The target is a BrnT family toxin from an unclassified member of the Candidatus Melainabacteria, and the sequence shown may be a single domain of it.

Target sequence: MFYHEFEWDDGNEPKVSIRASLEEVESAFYDRKKKTLRTYFNRYEMYARTGSGRYLFVVYQRKAGGIIRVISVRNMTRNNKRYYRRK

The binder is a nanobody (VHH) of 126 residues, starting from this sequence: QVQLQESGGGLVQAGGSLTLSCAVSGLTFSDYAFGWFRQAPGKEREFVAAIIPFSGSTYYTDSVKGRFTISRDNAKNTVFLQMNSLKPEDTAVYYCAAQEPKPGGEVLAPSAMKYWGQGTQVTVSS

Here is the predicted structure of the unmutated complex.
């Protein structure tokens, strides 16, 4: 099992925490069924379920040393869930 | 058989606008990422803009941000590139490209693209 390290500060925590607790967002990164696309310059789109079973769409960056910086979080739309559920 | 056909290129004065279109057939349009790439004489093909399926996210190279807009029309199976405030350095052949994203995969690099159009010339005169 890999442990993820996260970067939270005044630049990202307030807008992410409106949608979900930071612990809940971090739990989504351990979803074994998650789908992740590398889009642009260390930026990623992740489709994952949280430990509580919520369906999240997460945009994040991977920083030096593999540290994860979450940029935005929202609930999955119907179209997002369609992609997440593909085999 | 997959086909990507670009149109809308031409000669335009600096400061002007053009809309490029990419008509797509032979694939499930809503499942594909689409990108615009360009190649100027003597240079390598470079990324310009892309639109990701499912999320609808768009991405741009720095030199075109705020001037170019990529969009898609699922009803017409068409991808667009709106180019405003054109500059002579935008002169290039513009290519539409497509790939079906896979989990863990790279989406925007030219090497990730599976299908390419034939290209349309854009020439910006000063």
């Amino acid at each position: 099992m890999f442990y993820h390290e996260f970067e939270w500060d005044d630049g990202n925590e307030p807008k992410v925490s409106i949608r979900a607790s930071l612990e809940e967002v971090e739990s989504a990164f351990y979803d074994r069924k998650k789908k992740t696309l590398r889009t642009y310059f260390n930026r990623y789109e992740m489709y994952a379920r949280t430990g509580s079973g919520r369906y999240l769409f997460v945009v994040y960056q991977r920083k030096a040393g593999g540290i994860i910086r979450v940029i935005s979080v929202r609930n999955m739309t119907r179209n997002n869930k369609r992609y997440y559920r593909r085999k | 058989q997959v086909q990507l056909q670009e149109s809308g290129g031409g000669l335009v004065q600096a400061g002007g606008s053009l809309t490029l279109s990419c008509a797509v057939s032979g694939l499930t349009f809503s499942d594909y990422a689409f990108g615009w790439f360009r190649q100027a004489p003597g240079k390598e093909r470079e990324f310009v803009a892309a639109i990701i399926p499912f999320s609808g996210s768009t991405y741009y190279t720095d030199s075109v941000k705020g001037r170019f807009t990529i969009s898609r029309d699922n009803a017409k199976n068409t991808v667009f590139l709106q180019m405003n405030s054109l500059k002579p350095e935008d002169t290039a052949v513009y290519y539409c490209a497509a790939q079906e994203p896979k989990p863990g995969g790279e989406v925007l690099a030219p090497s990730a693209m599976k299908y390419w159009g034939q290209g349309t010339q854009v020439t910006v005169s000063s």

The site spans the target's strands, including Lys35 to Tyr40, Glu45, Tyr47, Phe57 and Arg74, and a helical patch with Asn79, Asn80, Arg82 and Tyr83, near the loop residue Arg86. Numbering is sequential along each chain and follows no antibody scheme.

All structures and outcomes here come from computer predictions, not measurements. Each mutant is made from the best design so far, called the baseline, and compared with it.

## Position 101

What does P101L do in the binder's CDR3? The mutant ranks about the same, and the baseline stands. Proline and leucine both rest against the target's Leu37, so either nonpolar side chain seems adequate there.

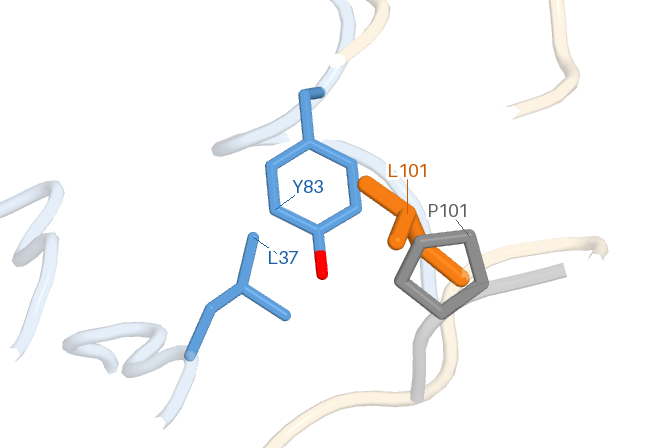
P101L beside the target's Leu37 and Tyr83, with the old side chain gray, the new one orange and target residues blue. Throughout, dashed lines are the polar contacts of just the one model drawn; the discussion ignores those that don't recur across predictions.

## Position 55

How does S55D fare in CDR2? The calculation strongly disfavors it, and it is dropped. The binder's Ser55 hydrogen-bonds to the target's Glu45 and lies against Phe57, whereas the mutant has no reliable predicted placement. Aspartate would replace a hydrogen-bond donor with a negative charge beside a glutamate, a likely source of repulsion.

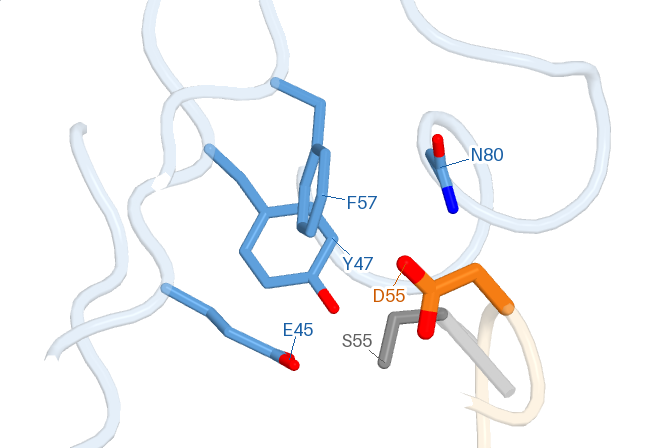
S55D laid onto the baseline's pose, with the target's Glu45, Tyr47, Phe57 and Asn80.

## Position 102

Does K102I in CDR3 make a difference? The ranking hardly moves, so lysine stays. It only grazes the target's Thr36, Leu37 and Tyr83, and isoleucine just brushes Thr36 and Leu37. Such a peripheral side chain apparently has little to gain or lose.

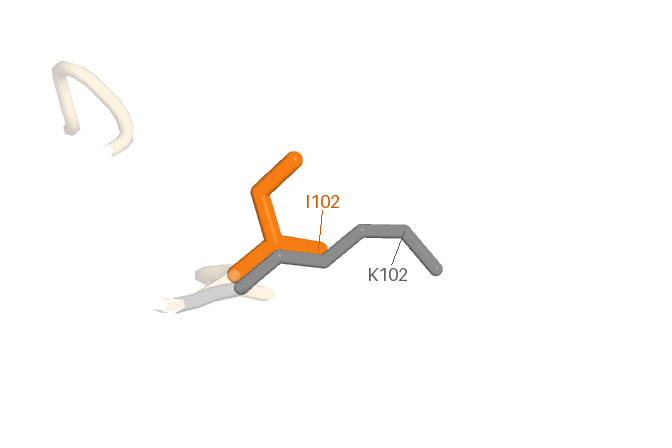
A close-up of K102I, with no target residue near enough to draw.

## Positions 54 and 55

What happens when CDR2 takes F54I and S55G together? The mutant ranks lower and is set aside. The binder's Phe54 nestles against the target's Arg82, Tyr83 and Arg86, with a backbone hydrogen bond to Asn80. The mutant's pose is uncertain. It gives up both that broad ring and the serine hydroxyl that reaches Glu45, and either loss could be responsible.

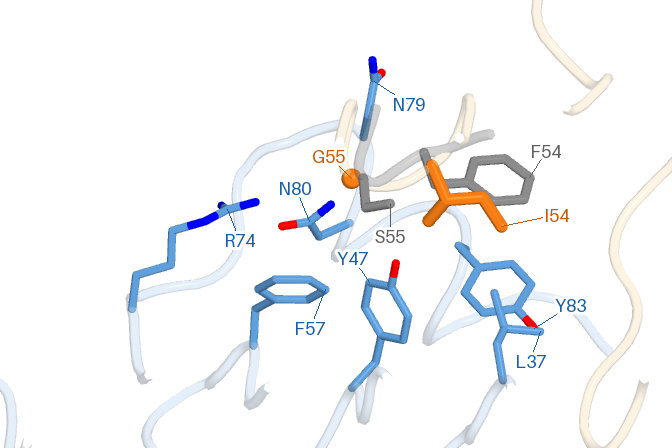
F54I and S55G, with target residues including Tyr47, Phe57, Asn80 and Tyr83.

## Position 107

How does the calculation treat V107L in CDR3? It finds little difference, and valine is retained. Both residues touch the target's Leu37 and hydrogen-bond to Arg38, backbone to backbone. That pairing does not involve the side chain, and the extra carbon finds no new partner.

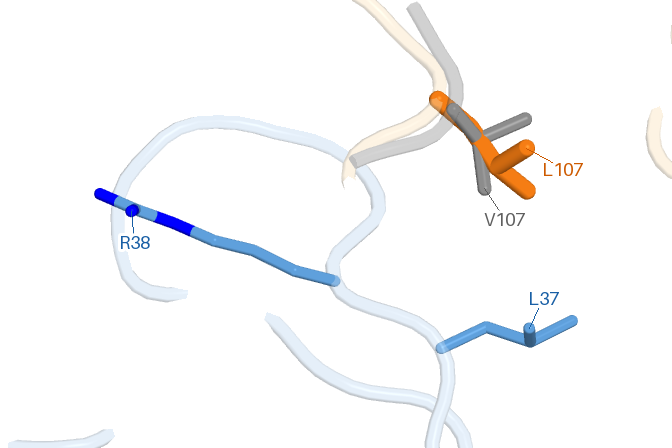
V107L next to the target's Leu37 and Arg38.

## Position 52

What comes of I52V in CDR2? It ranks level with the baseline and is not adopted. Isoleucine makes only glancing contact with the target's Leu37 and Glu45, and valine only with Glu45. The binder's Ser55 gains a backbone hydrogen bond to the target's Tyr47, without evident benefit.

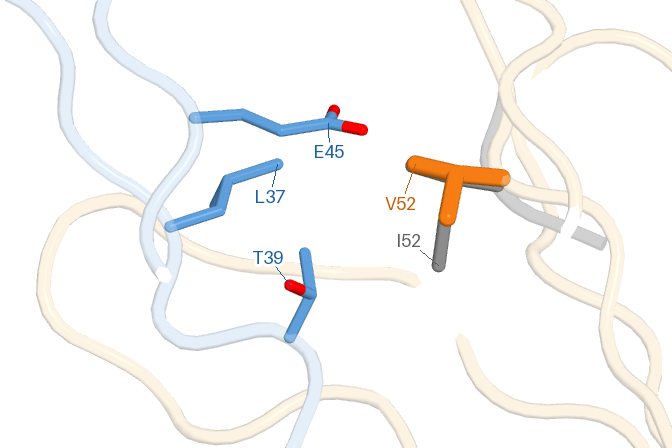
I52V with the target's Leu37, Thr39 and Glu45.

## Position 106

Where does E106L, in CDR3, rank? It ranks lower, so glutamate remains. The binder's Glu106 lies along the target's Arg38 and forms a salt bridge with it. The mutant cannot be placed with confidence. Leucine offers a nonpolar surface but no charge, which suggests that the charge pairing matters.

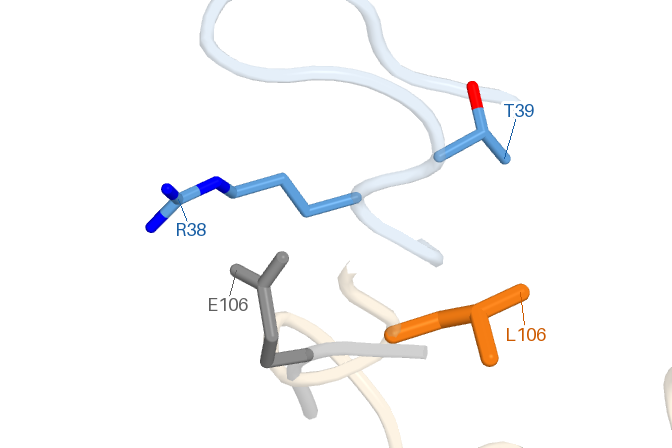
E106L near the target's Arg38 and Thr39.

## Positions 54 and 103

What is the result of F54D in CDR2 combined with P103A in CDR3? The pair is heavily disfavored and discarded. In the baseline, Phe54 lies against the target's helical patch and Pro103 against its Lys35. No dependable pose emerges for the mutant. Both mutations remove nonpolar surface, and this comparison cannot separate their effects.

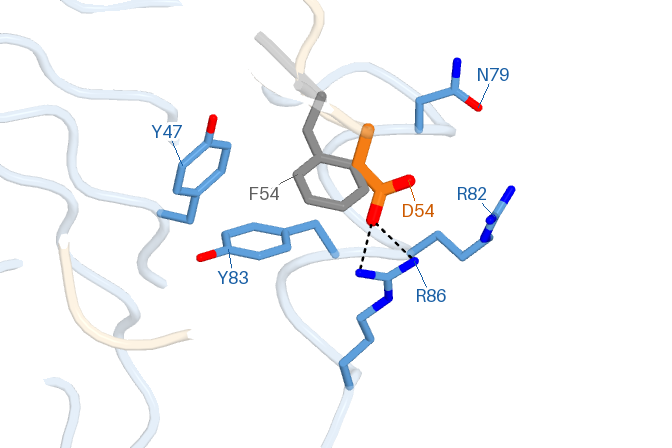
The F54D mutation of this pair, with the target's Tyr47, Asn79, Arg82, Tyr83 and Arg86.

## Position 55 with threonine

How does S55T in CDR2 compare with the baseline? The calculation disfavors it, and serine stays. Threonine keeps a hydroxyl that could in principle reach the target's Glu45, yet the predicted pose becomes unreliable. Its added methyl group may crowd the space beside the target's Phe57. Together with S55D, this suggests that both size and charge matter here.

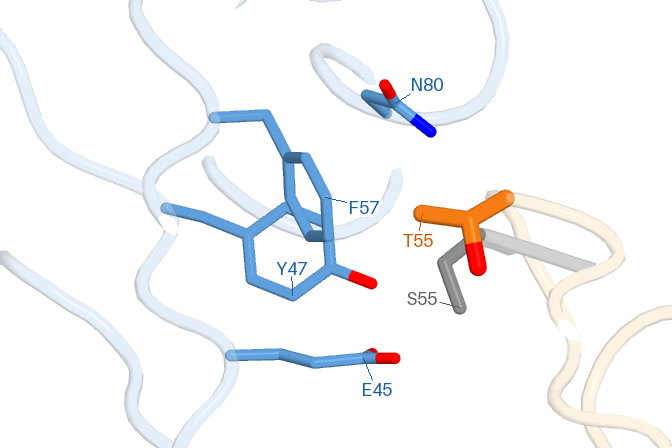
S55T among the target's Glu45, Tyr47, Phe57 and Asn80.

## Position 100

What follows from the charge reversal E100R in CDR3? The mutant ranks higher and becomes the baseline. Glu100 has little contact with the target's Arg86, whereas Arg100 packs against it, bringing like charges close. The binder's Pro101 gains a backbone hydrogen bond to Arg86, and Val107 now touches the target's Thr39. Meanwhile, the binder's Asp31 loses its salt bridge to Arg86, and Phe54 loses contact with that residue.

Charge alone would suggest the opposite outcome. Arginines can stack their flat ends, however, and the new packing and hydrogen bond may outweigh the repulsion and the lost contacts.

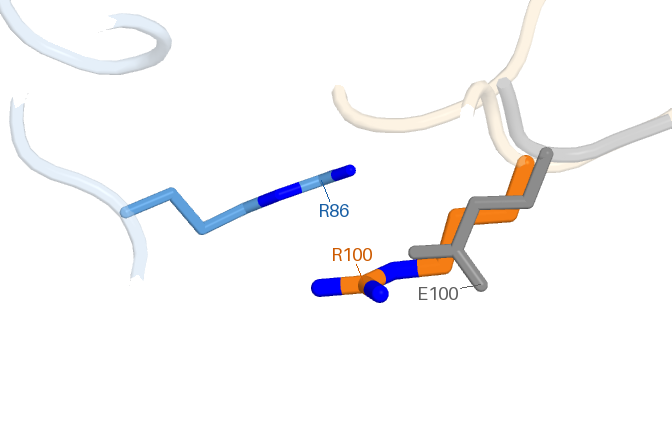
E100R beside the target's Arg86.

## Leucine at 54, asparagine at 55

How do F54L and S55N fare together in CDR2? They rank far lower, and neither is kept. In this baseline, Phe54 sits against the target's Tyr47, Arg82 and Tyr83, with backbone hydrogen bonds to Asn79 and Asn80, while Ser55 still meets Glu45 and Phe57. The mutant's placement is unresolved. Leucine lacks the flat ring and asparagine is bulkier than serine, so either or both may fit poorly.

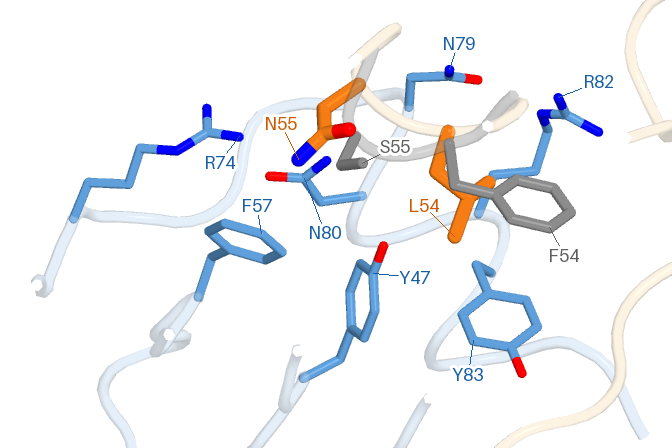
F54L and S55N laid onto the baseline's pose, with target residues including Tyr47, Phe57, Arg82 and Tyr83.

## Position 54 with aspartate

What does F54D do on its own? It is strongly disfavored, leaving the baseline unchanged. The ring's contacts with the target's Tyr47, Arg82 and Tyr83 give way to an uncertain pose. Nearby arginines might seem to invite an acid, but this spot appears to need a large nonpolar face. F54D could therefore account for the earlier drop with P103A, whose own effect remains unknown.

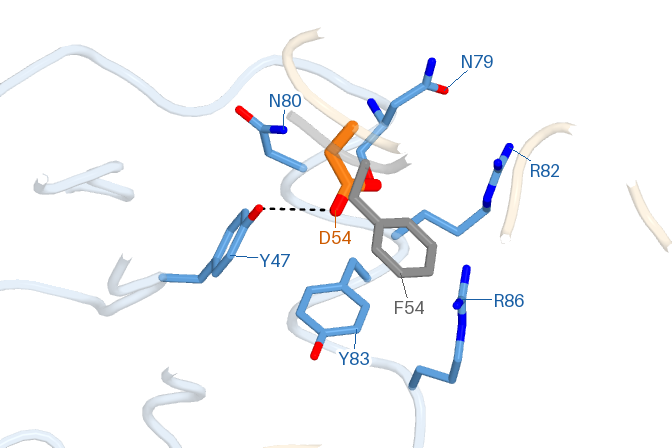
F54D with the target's Tyr47, Asn79, Asn80, Arg82, Tyr83 and Arg86.

## Positions 59 and 102

What is the effect of Y59I in CDR2 plus K102A in CDR3? The mutant ranks much lower and is not carried forward. The binder's Tyr59 touches the target's Thr39 and hydrogen-bonds to Glu45. Isoleucine contacts Thr39 and Tyr40 but has no hydroxyl for that bond, and the binder's Val107 also loses its hold on Thr39.

Position 102 only skims the target, as lysine or alanine. Given the earlier tolerance of K102I, losing tyrosine is the likelier cause, though neither mutation is tested alone.

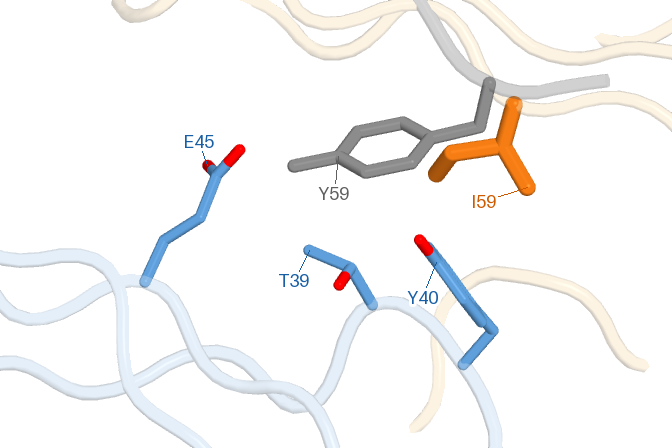
The Y59I mutation of this pair, with the target's Thr39, Tyr40 and Glu45.

## Position 114

How does K114D in CDR3 rank? It ranks higher, giving a new baseline. Neither lysine nor aspartate makes lasting contact with the target, although the binder's framework residue Tyr60 gains a backbone hydrogen bond to the target's Tyr40. The effect is presumably indirect, perhaps through loop shape or a less positive charge near an arginine-rich target.

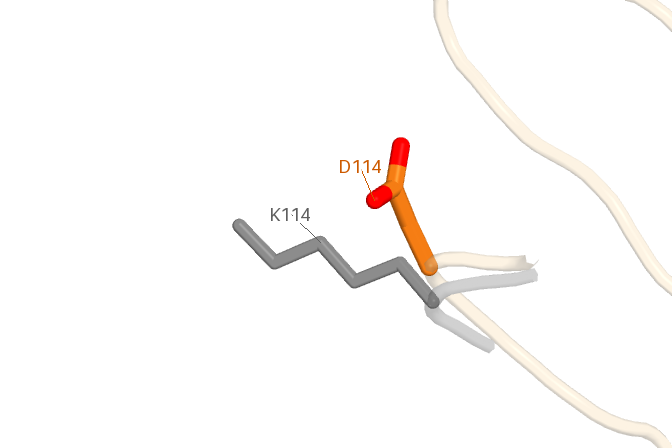
A close-up of K114D, with no target residue within drawing range.

## Positions 34 and 113

What about F34M in CDR1 together with M113Y in CDR3? The calculation favors the pair, and both join the baseline. Neither position consistently touches the target before or after, so the contacts do not explain the gain. Altered packing within the nanobody is possible, but neither mutation can be credited individually.

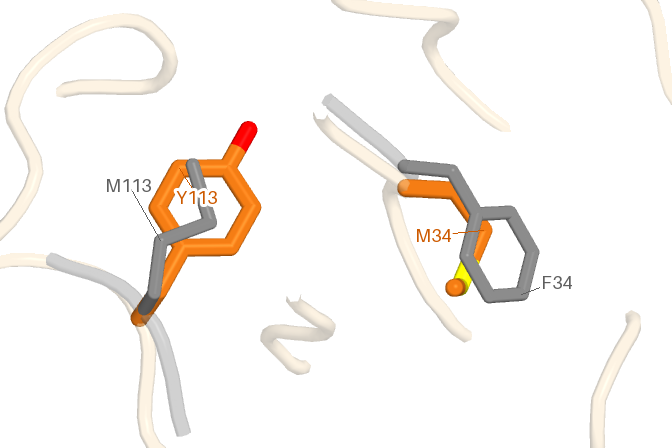
A close-up of F34M and M113Y, with no target residue close enough to show.

## Position 54 with arginine

How does F54R fare in CDR2? It ranks far lower, and phenylalanine stays. The baseline's ring lies against the target's Tyr47, Arg82 and Tyr83, while the mutant has no trustworthy pose. Arginine is large, but flexible and positive near the target's Arg82 and Arg86. Since aspartate also ranks far lower, the missing aromatic ring is a plausible common cause.

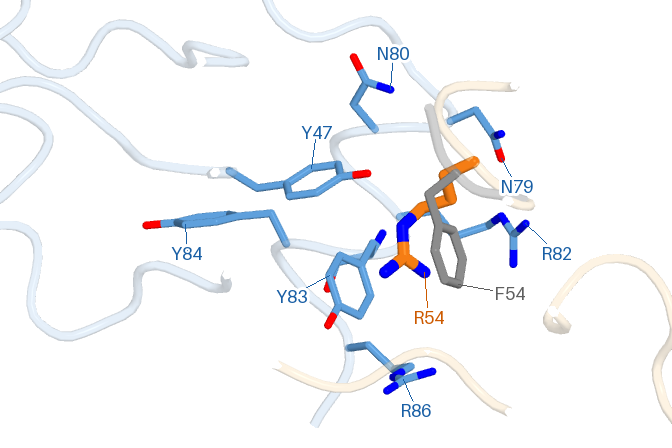
F54R laid onto the baseline's pose, with target residues including Tyr47, Arg82, Tyr83 and Arg86.

## What the target wants

The best design carries E100R, K114D, F34M and M113Y. It ranks far above the starting design, and its interface is predicted with confidence.

Final sequence: QVQLQESGGGLVQAGGSLTLSCAVSGLTFSDYAMGWFRQAPGKEREFVAAIIPFSGSTYYTDSVKGRFTISRDNAKNTVFLQMNSLKPEDTAVYYCAAQRPKPGGEVLAPSAYDYWGQGTQVTVSS

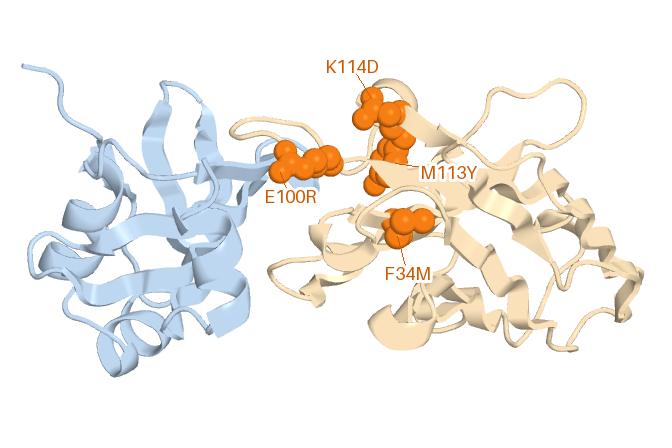
The whole final complex, with the target pale blue, the binder pale orange and side chains that differ from the start as orange spheres.

In the binder's CDR2, the predictions favor aromatic Phe54 against the target's Tyr47, Arg82 and Tyr83, and small, uncharged Ser55 beside Glu45 and Phe57. The hydroxyls of the binder's Ser55, Ser57 and probably also Tyr59 are worth preserving as partners for Glu45, though Ser57 is untested.

In CDR3, the modelled interface relies on backbone pairing of Gly104, Gly105 and Val107 with the target's Thr36 and Arg38. The predictions favor acidic Glu106 opposite Arg38 and arginine at 100 against Arg86. Binder positions 52, 101, 102 and 107 tolerate the nonpolar replacements tried, without gain. Away from direct contact, Asp114 and the combination of Met34 and Tyr113 are favored.

The calculations argue against charge at binder position 54, an acidic or branched side chain at 55, and a nonpolar replacement for the acid at 106. They also caution, from paired mutations only, against giving up the aromatic side chain at 54 for an aliphatic one or removing the tyrosine at 59.